Researcher: The binder covers a patch of loops and helices on glucose 1-dehydrogenase, where charged side chains lie beside hydrophobic ones.

The target is: MNNLFDLTGKVAIITGASSGIGVQIAKAFAEQGADVAILARRYKRLKKLAKEIESMGRKALPIKCDVTIEKEVISSVKTVLNNFGKIDILMNNAGVDSVGSVDIIDETEWDRVMNTNLKGVFLMSKHVIKHMKEKRYGKIINTASVCGIIGGKYEALHAYNASKGAVISLTTAMAASLAQYGITVNAIGPSLFKTEMTSPDLFKESSLKMYNEICPAGRAGNAGELNGAAIYFASDASSYTTGQTLFIDGGFTSI

The starting minibinder is: MTKAERKARREAIKKEMIEEIKKYLKENEDSDDEDVQALVKAAKKALKALEEDASNAEVVKALNDVMYEAQDLNVPLKALRGRGAFVYELSAGD

Modeller: All structures and binding effects here are computed, not measured. The binder's third helix and the following loop make most of the contacts, from target Ile104 across to Arg41, Arg42 and Arg45.

Researcher: What does N64R/Q71T do?

Modeller: In that helix, binder Asn64 hydrogen-bonds to target Ser98, Glu109 and the Val99 backbone, and binder Gln71 to the target's Gly95 backbone. Predicted binding is far weaker. The mutant cannot be placed reliably, and neither substitution can be singled out.

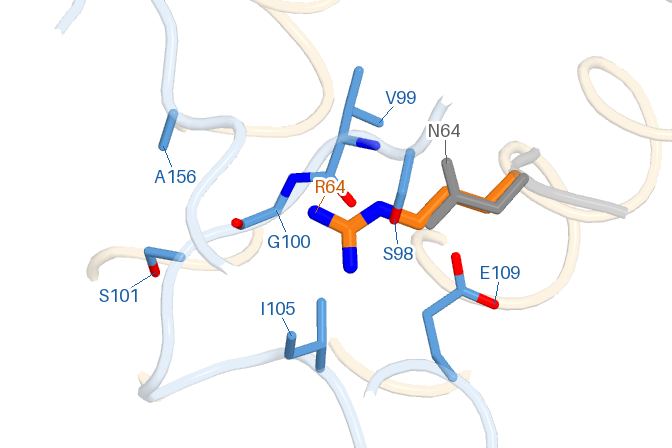
N64R on the earlier pose near target Ser98, Val99 and Glu109, with the old side chain gray, the new orange and target residues blue. Dashes in these pictures mark polar contacts in a single prediction; the text follows the consensus of the predictions, so the two can differ.

Researcher: And G82F/E89H?

Modeller: Neither Gly82, in the binder's fourth helix, nor Glu89, in the loop beyond, keeps a target contact. The pair is expected to help and becomes the baseline. The pose shifts: Phe82 meets target Leu208, while His89 bonds to the target's Lys153 backbone and rests against Tyr154, Glu155 and Ala156. Binder Arg6 and Arg9 also engage, so broader coverage probably contributes.

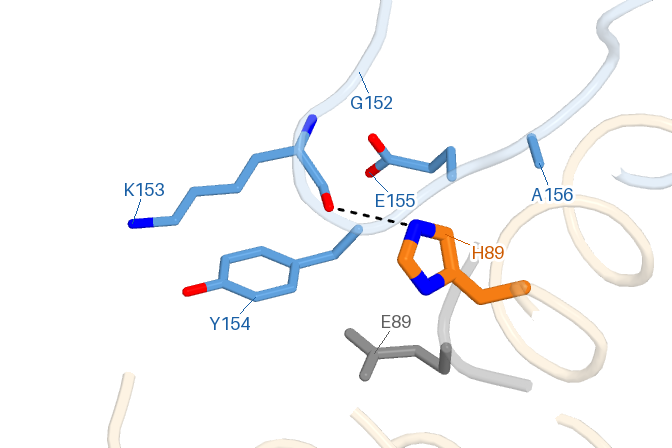
E89H near target Lys153 through Ala156, with the old binder laid onto the new pose.

Researcher: What about N64T?

Modeller: Binder Asn64 now lies against target Ser98, Val99 and Glu109, bonding to the Val99 backbone and, through its own backbone, to target Arg112. Predicted binding weakens. Threonine still touches Ser98 and Glu109 but makes neither bond, perhaps because its branched side chain lacks the amide's reach.

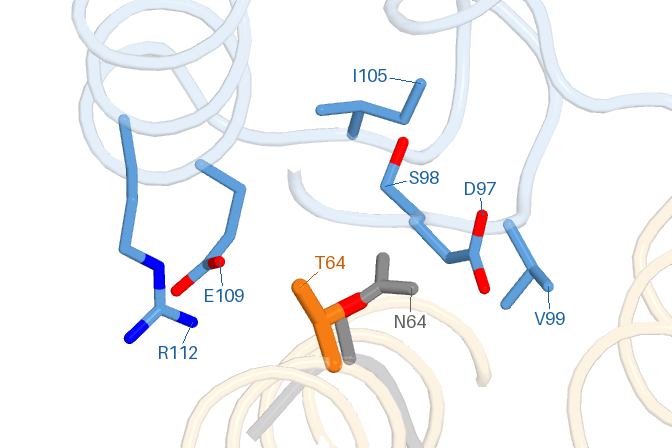
N64T beside target Ser98, Val99, Glu109 and Arg112.

Researcher: And N64W?

Modeller: Replacing the same hydrogen-bonding asparagine with tryptophan is expected to hurt greatly. No dependable pose emerges; the bulky ring probably does not fit against the target loop.

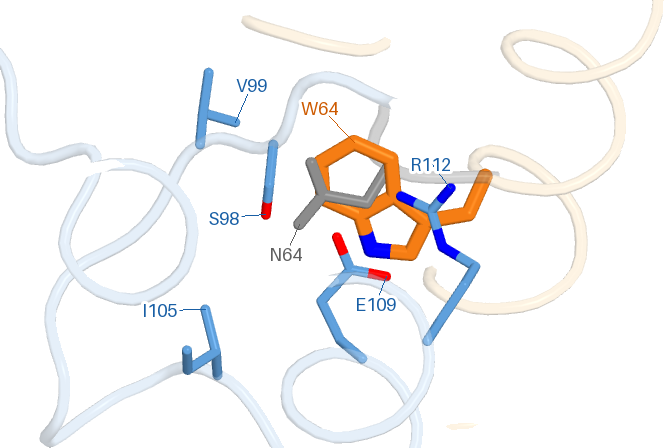
N64W near target Ser98, Val99 and Glu109.

Researcher: How does N64R fare alone?

Modeller: It again removes the amide bonded to target Val99, and predicted binding is much weaker, with no trustworthy placement. Despite the target's acidic Glu109 nearby, size and hydrogen-bond geometry seem to matter more here than opposite charge.

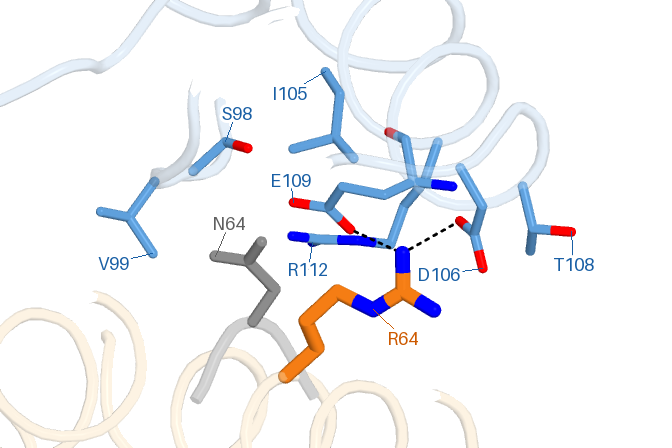
N64R near target Val99, Asp106, Glu109 and Arg112.

Researcher: What happens with F82T?

Modeller: Binder Phe82 rests on target Leu208. Predicted binding is about the same, so the baseline stays. Threonine keeps that contact, suggesting it does not require an aromatic ring.

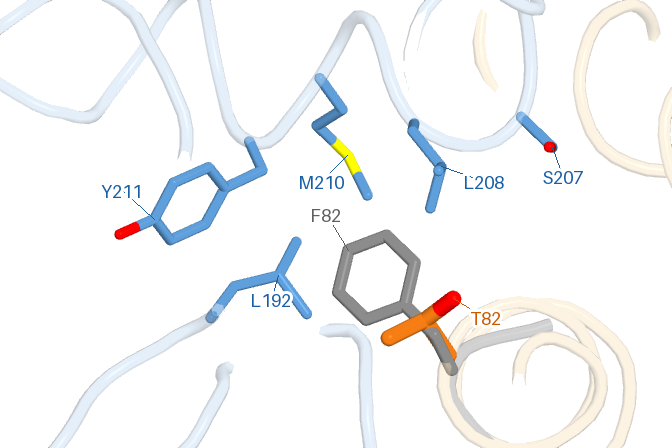
F82T near target Leu192, Leu208 and Met210.

Researcher: And I13V/L90M?

Modeller: Ile13, in the binder's first helix, grazes target Ser206 and Ser207; Leu90, in its terminal loop, brushes target Ser101, Asp103 and Ile104. Little change is predicted, and neither is kept. Val13 loses steady contact and Met90 stays marginal, so probably little was at stake.

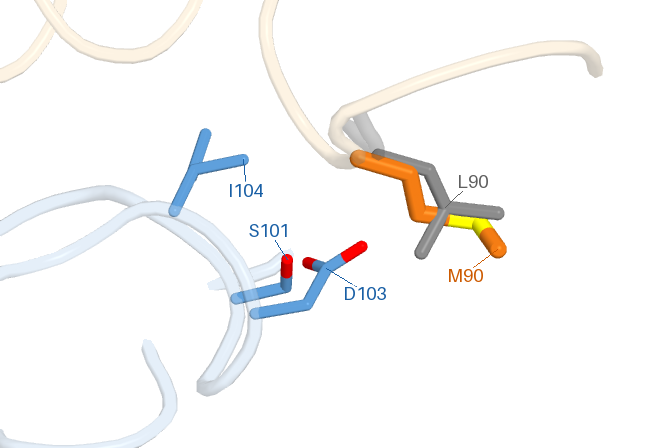
L90M beside target Ser101, Asp103 and Ile104.

Researcher: What about M67K/L73S/D94M?

Modeller: The binder's helical Met67 touches target Asp97. Of its loop residues, Leu73 lies against target Arg42 and Arg45, and Asp94 skims target Tyr154. The combination is expected to hurt. Lys67 still meets Asp97, Ser73 hardly reaches the arginines, and Met94 has no stable partner. The pose shifts and binder Arg6 and Arg9 lose contacts. Reduced packing could explain this, though no substitution is isolated.

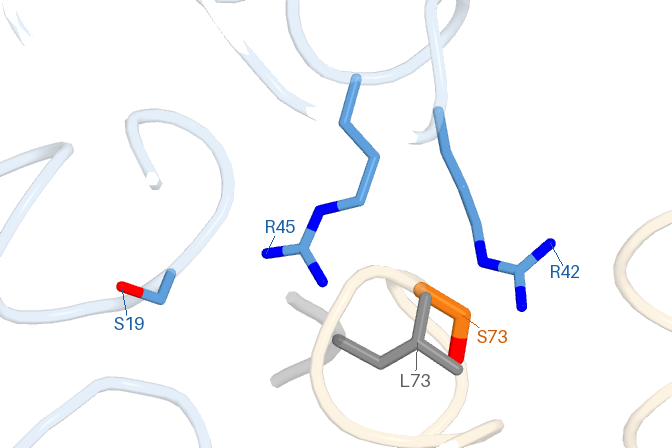
L73S near target Ser19, Arg42 and Arg45.

Researcher: And P76D?

Modeller: Pro76, early in the binder's fourth helix, only grazes target Leu202. Predicted binding is stronger, making this the baseline. Asp76 hydrogen-bonds to the target's Thr198 side chain and the backbones of Thr198 and Ser199, and lies against Leu202. A carboxylate accepts hydrogen bonds that proline's ring cannot, which likely suits this loop. Binder Ile13 and Glu16 also settle against target Ser206.

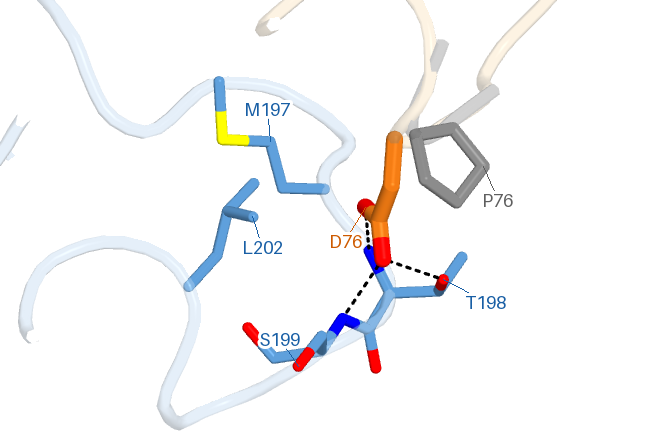
P76D beside target Thr198, Ser199 and Leu202.

Researcher: What does V75P/F86M/H89S do?

Modeller: In the fourth helix, binder Val75 brushes target Glu196, and binder Phe86 covers target Tyr154, Glu155 and Met210. Binder His89 bonds to the target's Lys153 backbone. Together the substitutions are expected to help, and all enter the baseline. Pro75 and Met86 make only light contact, while Ser89 bonds to the backbones of target Ser101 and Ala156. A small residue may let the chains approach closely, though the credit belongs to the trio.

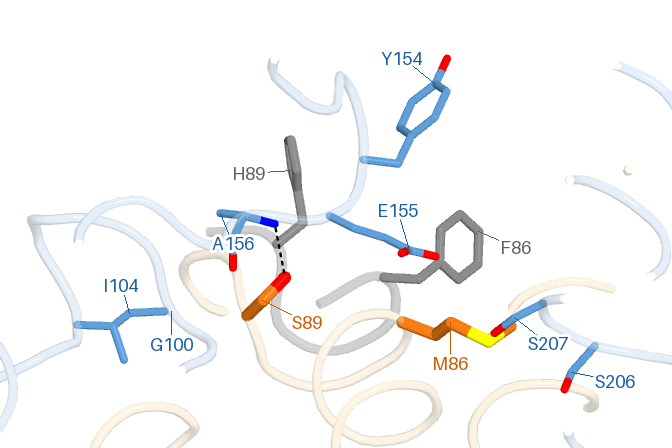
H89S and F86M near target Tyr154, Glu155, Ala156 and Ser207.

Researcher: And Q71N/R81M/S89H?

Modeller: Binder Gln71 bonds to the target's Gly95 backbone, Arg81 in the fourth helix touches target Asp97, and Ser89 holds those backbone bonds. This mutant's predicted binding is weaker. Asn71 keeps its bond, Met81 disengages, and His89 lies along target Val99 to Ser101 in a shifted pose. Losing serine's hydrogen bonds is one plausible cause.

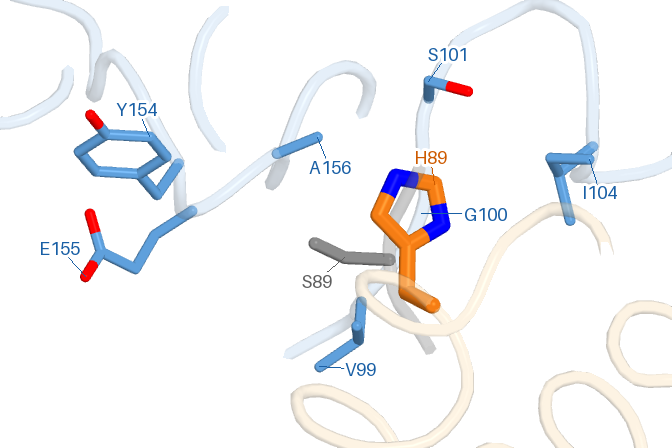
S89H near target Val99, Ser101, Ile104 and Ala156.

Researcher: What about D72N?

Modeller: The binder's loop residue Asp72 forms a salt bridge with target Arg42, and bonds to target Ser18 and, through its own backbone, Arg45. The substitution is expected to hurt. Asn72 bonds to target Ser18 and Ser19 but loses the salt bridge and the Arg45 bond. Since the shape is similar, the charge probably matters.

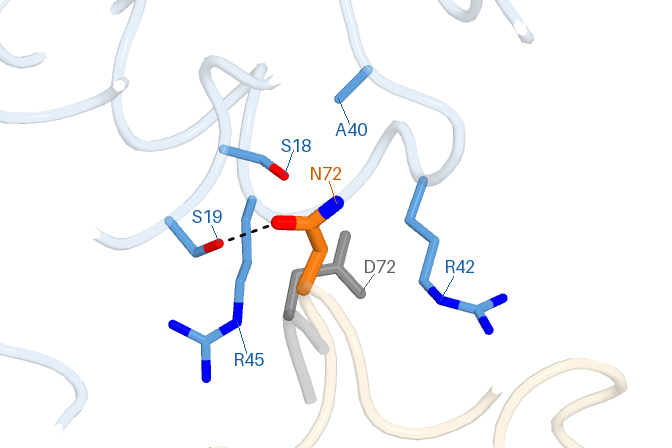
D72N among target Ser18, Ser19, Arg42 and Arg45.

Researcher: And R83K/S89Y?

Modeller: Arg83, in the binder's fourth helix, now has no lasting contact, while Ser89 links target Ser101 and Ala156. Weaker binding is predicted. Lys83 gains a salt bridge with target Glu205, but Tyr89 rests on target Tyr154 without serine's bonds. That fits a preference for a small residue at 89, without proving it.

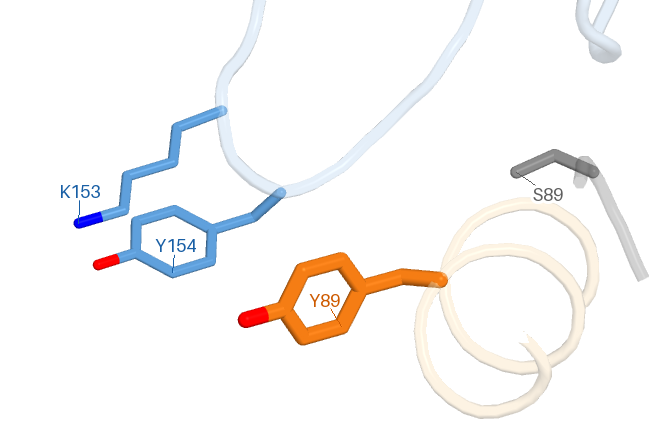
S89Y near target Lys153 and Tyr154, with the old binder laid onto the new pose.

Researcher: How does E69P fare?

Modeller: Glu69, in the binder's third helix, holds target Arg42 through a salt bridge and a backbone hydrogen bond. Predicted binding falls sharply. Pro69 has no steady contact, and binder Met67 and Lys78 also lose interactions. Proline removes the charge and may distort the helix too.

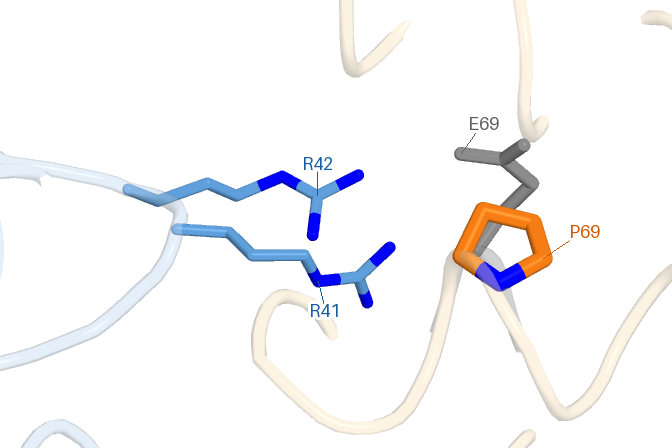
E69P beside target Arg41 and Arg42.

Researcher: And R81M alone?

Modeller: Binder Arg81 lies against target Asp97. Predicted binding is essentially unchanged, and the baseline stands. Met81 gives up that contact, which appears dispensable, so the Q71N/R81M/S89H result more likely reflects the other substitutions or their combination.

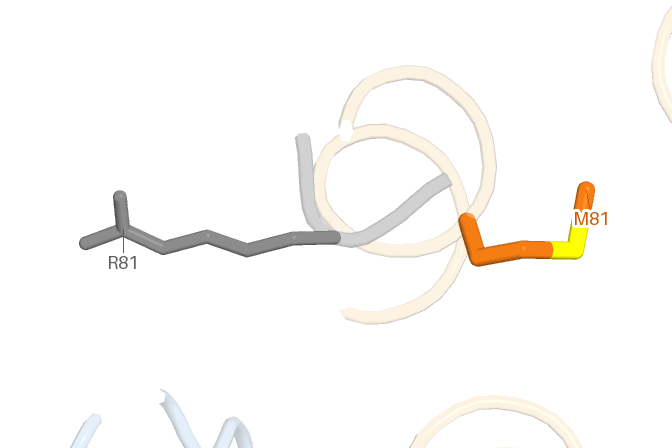
R81M, with the old binder laid onto the new pose.

Researcher: Which design is best overall?

Modeller: The one carrying V75P/P76D/G82F/F86M/E89S. Its interface is confidently modelled, and its predicted binding is far stronger than at the start.

Its sequence is: MTKAERKARREAIKKEMIEEIKKYLKENEDSDDEDVQALVKAAKKALKALEEDASNAEVVKALNDVMYEAQDLNPDLKALRFRGAMVYSLSAGD

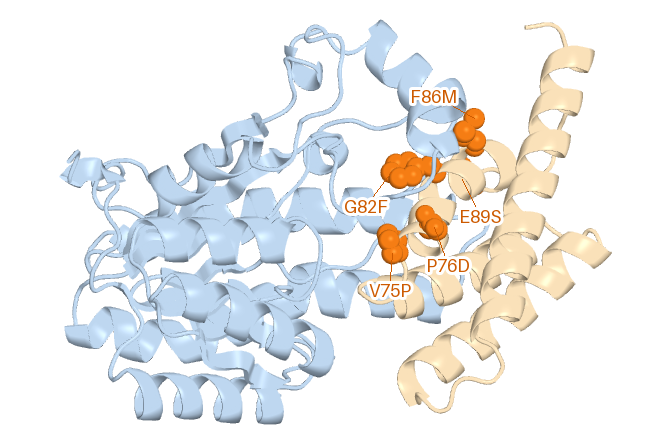
The final complex, with the target pale blue, the binder pale orange and side chains that differ from the start as orange spheres.

Researcher: What does this target want from a binder?

Modeller: The predictions favor acidic side chains at binder positions 69 and 72, facing target Arg42, and asparagine at 64, bonding to the target's Val99 backbone. Binder Tyr68 and Leu73 add packing against the target's arginines, though neither is tested alone. Small hydrogen-bonding residues appear to suit the target's loop backbones: aspartate at binder 76, although its contacts are not steady in the final model, and probably serine at 89. Binder positions 81 and 82 seem more tolerant. The predictions argue against bulky or branched residues at 64, proline at 69, neutralizing 72 and, less certainly, large rings in place of Ser89.